Engineer: A tryptophan in a loop near the N-terminus stands out at this site on the target, a GrpB family protein from Alkalicoccobacillus porphyridii. The binder is a nanobody, numbered sequentially along its chain.

The target sequence is MRRWSRVSEYVDKSQWPVWAEEPIIIEEPTPMWQVMGEEEKKKLFTLLGAFAVKEIEHIGSTSIPNLPAKPIIDMMAKIKDFGQLKEIIQVLEEFDWHYVPQDLDQREWRRYFVKVHNDKRVAHLHLVKEGTQRWDEHLKFRDTLRENKNVVQEYASLKKRLAIKFTDDREAYTEAKSQFIQSIIKQ

The starting nanobody is QVQLVESGGGLVQAGGSLRLSCAASRRLDSFQAMAWFRQAPGKEREFVAKINIASDRTTYGDSVKGRFTISRDKGKNTVYLQMDSLKPEDTAVYYCAARPWPSNGVDPSAFDYWGQGTQVTVSS

Computed backbone of the complex, before any changes:
């Protein structure tokens, strides 16, 4: 009996907030996703500069050209610690960024925000604590796929199959992608 | 599995005050927001006040702005509605609501958990 995978599975399953129950709809890629990512990056630099945030990146599938994806702009920003979280939450709320309670997110290495427009999630912000491997892992995944069209096509095909199979189960969808994502990160 | 229990309703004369309480079965910081709504007979449920838990930012409906105050007790899992300068048109069943997930707006559909309601009656 393998017991070590049990801890990994619990962490993976517990990392998706309950609020992520929206249907998984994969859309064809558009260059506008990269444009929107650059626009969000500039806005977030303005909003978060007072908190000594100096690194902000567009990550995830919409940061990779020609990759079908959910139309969600995933941003991550690096911060030293969460000591000013309340002030950050207050600033971000004025610009439609809403804090996700820690009990829902359950990730000590980040604080999580969602941007909602017309009752749909349009962007995510990962406020990532400095010193975590998660920052480098997100960048490695993104940068590897940006440079490898064959890998992009393989991932696109996988996501389309999984989106049909797990249409109403975001956690199962995310878990099923995990092996592929890990294989890229560990190259 | 979240329970919200309102209390503090009753009969009060116009110009008077009441304080409503909403006790939650979970820590308040497990919610993005908590709110008060009200429903008068024959009318739709109306937004009264909201508090964003992490920021303490408050929002009020136009009809109660300046007279009602939403607040919370950091030591208890309780949200309050202080209602001052009450008018007969404030007569309604008042409901506490909560949402864990961020949403746009203050429609009842933006809230997942609801209390049973408490009656407030303001006499002339």
């Amino acid at each position: 009996m393998r017991r070590w995978s049990r801890v990994s599975e619990y962490v993976d399953k517990s990392q998706w907030p309950v609020w992520a129950e929206e249907p998984i709809i994969i859309e064809e890629p558009t260059p506008m996703w990269q444009v929107m990512g650059e626009e969000e990056k500039k806005k977030l630099f303005t909003l978060l500069g007072a908190f000594a945030v100096k690194e902000i990146e567009h990550i995830g599938s919409t940061s990779i050209p020609n990759l079908p994806a959910k139309p969600i702009i995933d941003m991550m920003a690096k911060i030293k610690d969460f000591g000013q979280l309340k002030e950050i939450i207050q600033v971000l709320e004025e610009f439609d960024w809403h804090y996700v309670p820690q009990d829902l997110d359950q990730r000590e290495w980040r604080r999580y925000f969602v941007k909602v427009h017309n009752d749909k999630r349009v962007a995510h912000l990962h406020l990532v604590k400095e010193g975590t491997q998660r920052w480098d892992e997100h960048l490695k995944f993104r940068d590897t796929l940006r440079e490898n069209k064959n890998v992009v096509q393989e991932y696109a095909s996988l996501k389309k199959r999984l989106a049909i199979k797990f249409t109403d189960d975001r956690e199962a969808y995310t878990e099923a992608k995990s092996q592929f994502i890990q294989s890229i990160i560990k190259q | 599995q979240v329970q919200l229990v309102e209390s503090g309703g009753g009969l009060v004369q116009a110009g008077g005050s009441l304080r409503l309480s909403c006790a939650a079965s979970r820590r308040l910081d497990s919610f993005q927001a908590m709110a008060w709504f009200r429903q008068a007979p024959g009318k739709e449920r109306e937004f009264v006040a909201k508090i964003n838990i992490a920021s303490d930012r408050t929002t009020y409906g136009d009809s109660v702005k300046g007279r009602f105050t939403i607040s919370r007790d950091k030591g208890k899992n309780t949200v309050y509605l202080q209602m001052d300068s009450l008018k007969p048109e404030d007569t309604a069943v008042y409901y506490c609501a909560a949402r864990p997930w961020p949403s746009n707006g203050v429609d009842p559909s933006a809230f997942d958990y609801w209390g049973q309601g408490t009656q407030v009656t303001v006499s002339s």

How do they meet?

Analyst: All structures and binding effects here are computed, not measured. The tryptophan is the target's Trp19, and the binder's CDR3 rests against it through Trp101. CDR1 lies by the target's Asp103 and Pro101, while CDR2 meets the helix carrying Lys86, Glu93 and Glu94.

Engineer: What does R57T/D112N, in CDR2 and CDR3, do?

Analyst: It scores below the starting design, which remains the incumbent. The binder's Arg57 forms salt bridges with the target's Glu93 and Glu94 and a hydrogen bond to the Gln90 backbone. Threonine offers only a hydrogen bond to Glu93. The binder's Asn112 gains a backbone hydrogen bond with the target's Gln15, and the pose shifts. Losing a positive charge beside the glutamates is a plausible cost, though the mutations are not separated.

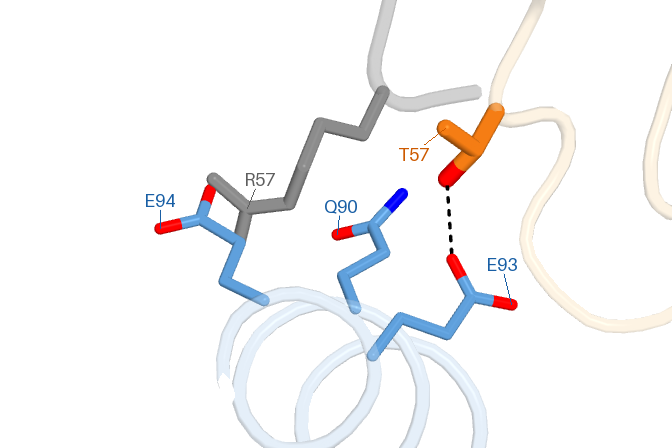
R57T is shown near the target's Gln90, Glu93 and Glu94, with the old side chain gray, the new one orange and target residues blue. Each close-up shows one of several predicted models, with close polar atoms joined by dashes; the discussion ignores those that don't recur across predictions.

Engineer: And Q32N/S109E, in CDR1 and CDR3?

Analyst: The calculation disfavors it, so neither is kept. The binder's Gln32 lies against the target's Pro101, whereas the shorter asparagine only grazes Pro101 and Tyr99. The binder's Pro100 also loses its contact with the target's Leu104. Position 109 makes no lasting contact either way, so thinner packing may be responsible.

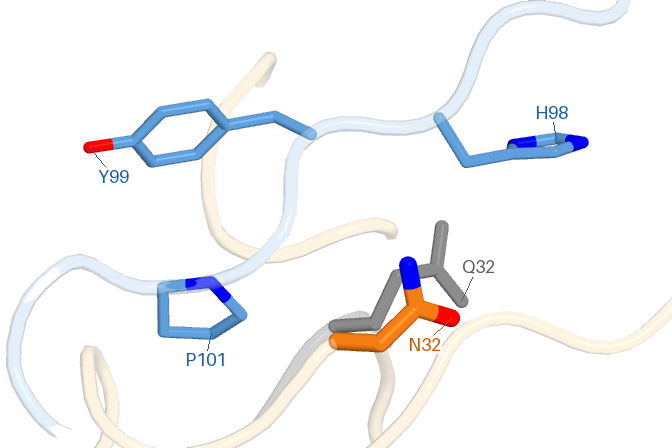
Q32N is shown beside the target's His98, Tyr99 and Pro101.

Engineer: How does W101F in CDR3 compare?

Analyst: It scores about level with the incumbent, and tryptophan stays. Phenylalanine preserves the contact with the target's Trp19 and also reaches Val100, Leu104, Val114 and Arg121. This largely hydrophobic patch seems to accept either ring.

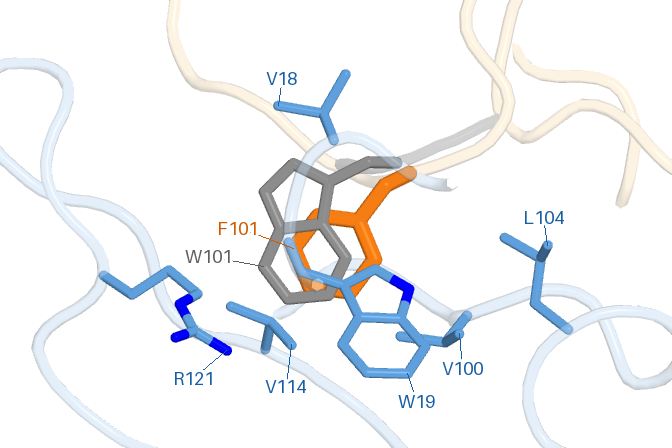
W101F is shown among the target's Val18, Trp19, Val100, Leu104, Val114 and Arg121, with the old binder laid onto the new pose.

Engineer: What about S30A/P100G, in CDR1 and CDR3?

Analyst: This mutant is a better predicted binder and becomes the incumbent. The binder's Ala30 sits against the target's Asp103, as serine does. Gly100 only brushes the target's Pro101 and Leu104, giving up proline's packing on Leu104, and the pose shifts. These contacts don't explain the gain. Glycine may let CDR3 settle differently, but neither mutation can take the credit alone.

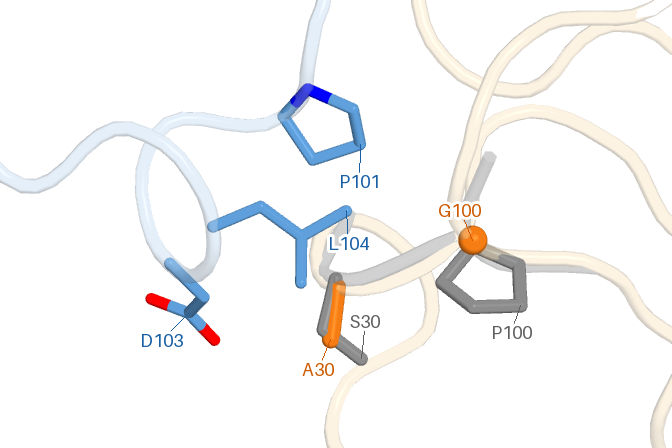
S30A and P100G are shown near the target's Pro101, Asp103 and Leu104, with the old binder laid onto the new pose.

Engineer: What comes of G100P/N104S, both in CDR3?

Analyst: It scores far below the incumbent and is dropped. No reliable pose emerges. In the incumbent, the binder's Asn104 hydrogen-bonds to the target's His98 and the Val116 backbone, and serine may be too short for that. Proline also stiffens the loop again, although the starting design accommodates it.

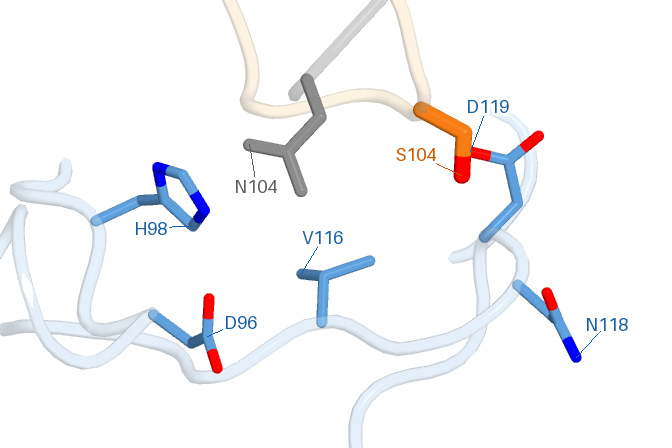
N104S is shown near the target's Asp96, His98, Val116, Asn118 and Asp119.

Engineer: And G105R, further along CDR3?

Analyst: The calculation favors it, making it the new incumbent. The binder's Gly105 hardly reaches the target's Asp119, while arginine lies against it and forms a salt bridge. As the pose shifts, the binder's Asn104 loses its His98 hydrogen bond and Val116 packing, and Asn52 loses its packing on the target's Glu93. The new charge pair appears to outweigh those losses.

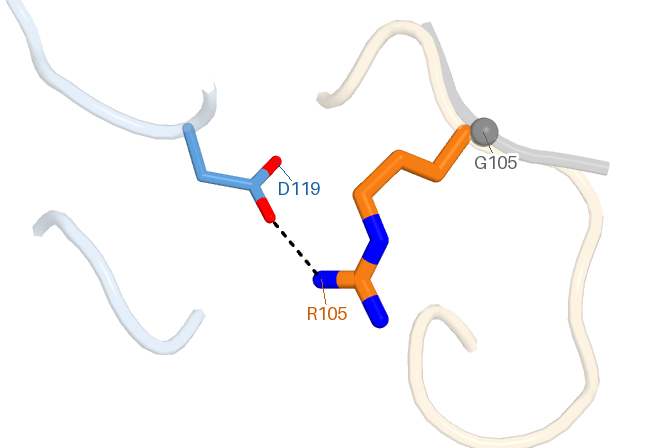
G105R is shown beside the target's Asp119.

Engineer: How does Q32A/S55Q, in CDR1 and CDR2, fare?

Analyst: It is a much poorer predicted binder and is not kept. Its placement is uncertain, so only the old contacts offer clues. The binder's Gln32 covers the target's Pro101, and Ser55 hydrogen-bonds with the target's Gln90 and Glu93. Alanine may leave a gap, or glutamine may crowd the helix.

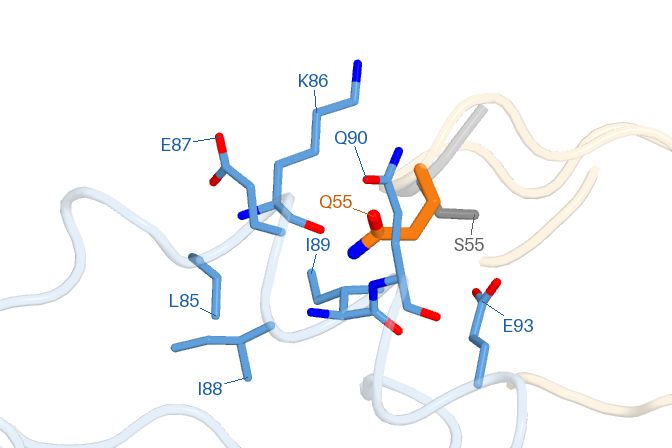
S55Q is shown by the target's Leu85 through Gln90 and Glu93, with the mutant laid onto the earlier design's pose.

Engineer: What happens with R26H in CDR1?

Analyst: The calculation strongly disfavors it, and arginine stays. The mutant has no dependable pose, yet the binder's Arg26 has no persistent target contact to lose. The contacts don't account for this, though an effect on loop shape or overall charge is possible.

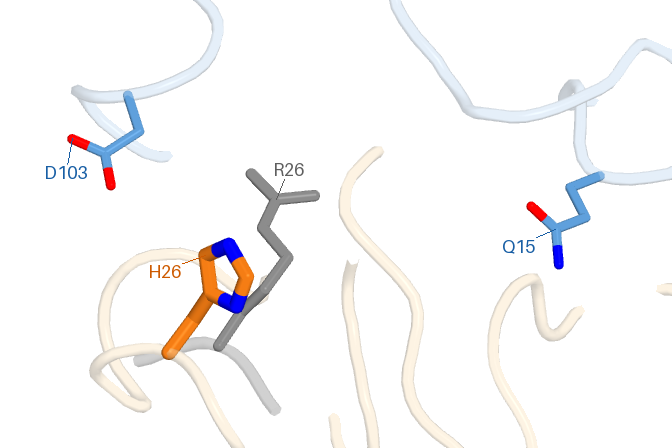
R26H is shown with the target's Gln15 and Asp103.

Engineer: What about S103R in CDR3?

Analyst: Predicted binding is essentially unchanged, so the incumbent stands. The binder's Ser103 only skims the target's His98 and Asp119. Arginine forms a salt bridge with Asp119, but the pose shifts and the binder's Arg105 stops packing against that same aspartate. The gain and loss may cancel.

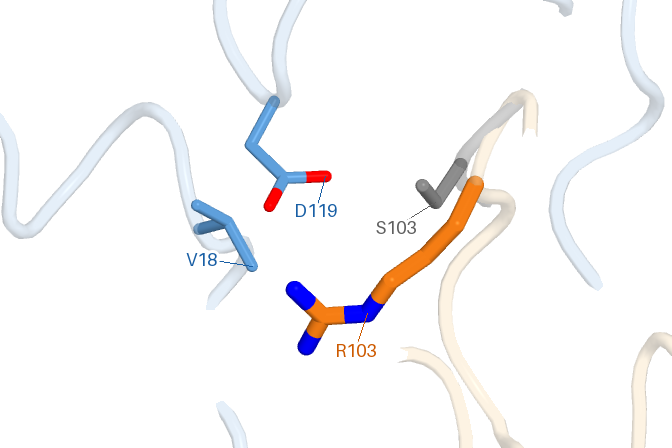
S103R is shown near the target's Val18 and Asp119.

Engineer: And D29L in CDR1?

Analyst: That scores far below the incumbent and is discarded. The binder's Asp29 sits close to the target's Asp103, so removing its charge might look helpful. But the pose shifts, and leucine makes only slight contact with the target's Pro101. Aspartate may support the loop's shape, which these contacts cannot establish.

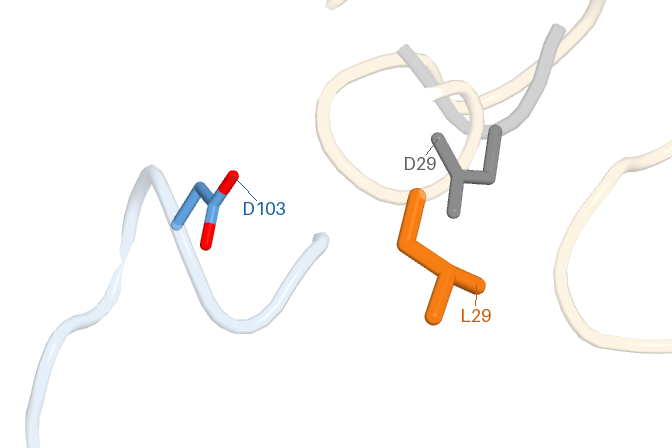
D29L is shown with the target's Asp103.

Engineer: How does R27Y/A30V, also in CDR1, do?

Analyst: It is a far poorer predicted binder, so neither mutation carries forward. The binder's Arg27 has a salt bridge with the target's Asp103, while tyrosine finds no stable partner. Val30 still touches Asp103, and the pose shifts, adding some CDR2 packing on the target's Gln90 and Glu93. Either the change at 27 or the branched valine could be at fault.

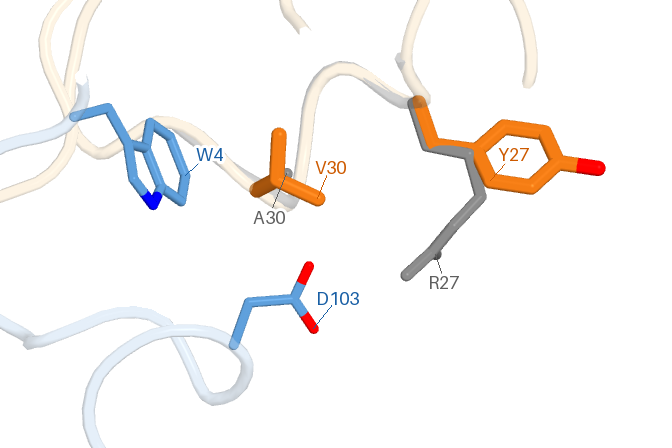
R27Y and A30V are shown with the target's Trp4 and Asp103, with the old binder laid onto the new pose.

Engineer: What does S103R/N104D do in CDR3?

Analyst: It scores above the incumbent and replaces it. The binder's Arg103 forms a salt bridge with the target's Asp119 and rests on Val18. Where Asn104 makes only glancing contacts, Asp104 fits against the target's Val116 and His117 and hydrogen-bonds to the Asn118 backbone. The pose shifts, with the binder's Asn52 and Arg57 gaining packing on Glu93 and Arg57 losing its bond to Gln90.

Since S103R alone is neutral, N104D appears to make the difference, at least alongside Arg103. The flanking arginines may offset its nearness to the like-charged Asp119.

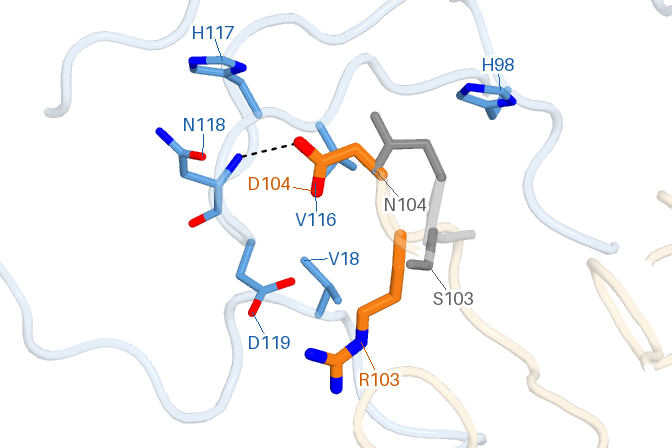
S103R and N104D are shown among the target's Val18, His98, Val116, His117, Asn118 and Asp119.

Engineer: And D29S/R105G, in CDR1 and CDR3?

Analyst: This pair is heavily disfavored by the calculation and is not adopted. No trustworthy pose results. It removes the salt bridge from the binder's Arg105 to the target's Asp119, along with the binder's Asp29 near the target's Asp103. Earlier single mutants suggest both residues matter, so either loss could contribute.

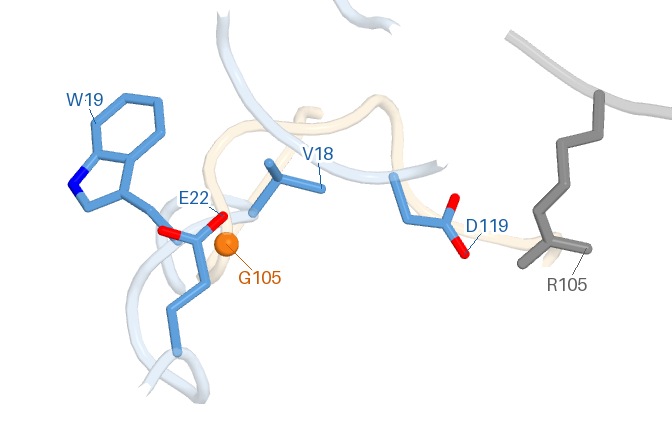
R105G is shown near the target's Val18, Trp19, Glu22 and Asp119, with the mutant laid onto the earlier design's pose.

Engineer: What about R103Y in CDR3?

Analyst: It scores far below the incumbent, so arginine remains. The mutant cannot be placed with confidence. The binder's Arg103 contacts the target's Val18 and Asp119, and tyrosine cannot reproduce the salt bridge. Serine serves here in earlier designs, so perhaps the ring is too bulky, or the charge matters more once the binder carries Asp104.

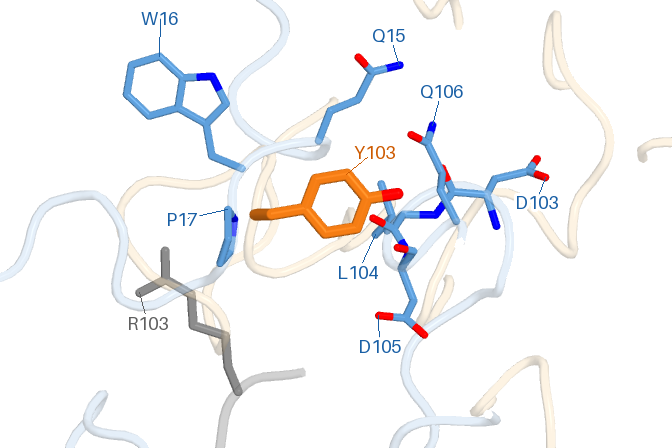
R103Y is shown with the target's Gln15, Trp16, Pro17 and Asp103 through Gln106, with the mutant laid onto the earlier design's pose.

Engineer: How does R27F in CDR1 compare?

Analyst: It scores roughly even with the incumbent, which is retained. The salt bridge from the binder's Arg27 to the target's Asp103 disappears, and phenylalanine makes no regular contact. That bridge therefore seems dispensable. This casts suspicion on valine in R27Y/A30V, although both the ring and the background differ.

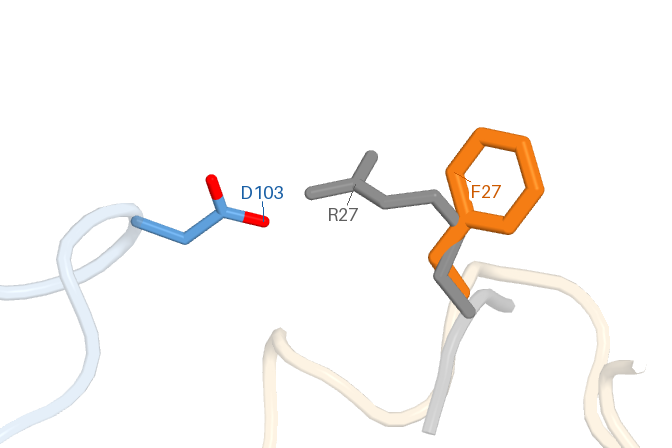
R27F is shown with the target's Asp103.

Engineer: Which design comes out best overall?

Analyst: The one carrying S30A/P100G/S103R/N104D/G105R. It is a far better predicted binder than the start, and its interface is confidently modelled.

Its sequence is QVQLVESGGGLVQAGGSLRLSCAASRRLDAFQAMAWFRQAPGKEREFVAKINIASDRTTYGDSVKGRFTISRDKGKNTVYLQMDSLKPEDTAVYYCAARGWPRDRVDPSAFDYWGQGTQVTVSS

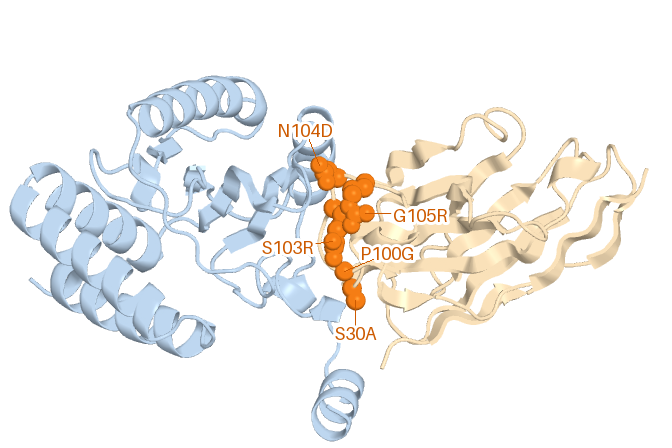
The final complex is shown with the target pale blue, the binder pale orange and side chains that differ from the start as orange spheres.

Engineer: So what does this target want from a binder?

Analyst: The predictions favor an aromatic at binder position 101 against the target's Trp19 patch, where the final design's tryptophan also hydrogen-bonds to the Trp16 backbone. They favor arginines at 103 and 105 facing the target's Asp119, with Asp104 between them reaching the Asn118 backbone. Small residues at 30 and 100 are favored as a pair.

On weaker evidence from paired mutations, they favor keeping the binder's Gln32 on the target's Pro101, and Ser55 and Arg57 along the acidic helix. Position 27 tolerates phenylalanine. The substitutions to avoid are tyrosine at 103, histidine at 26 and leucine at 29, even though the contacts give little reason to keep Arg26 or Asp29.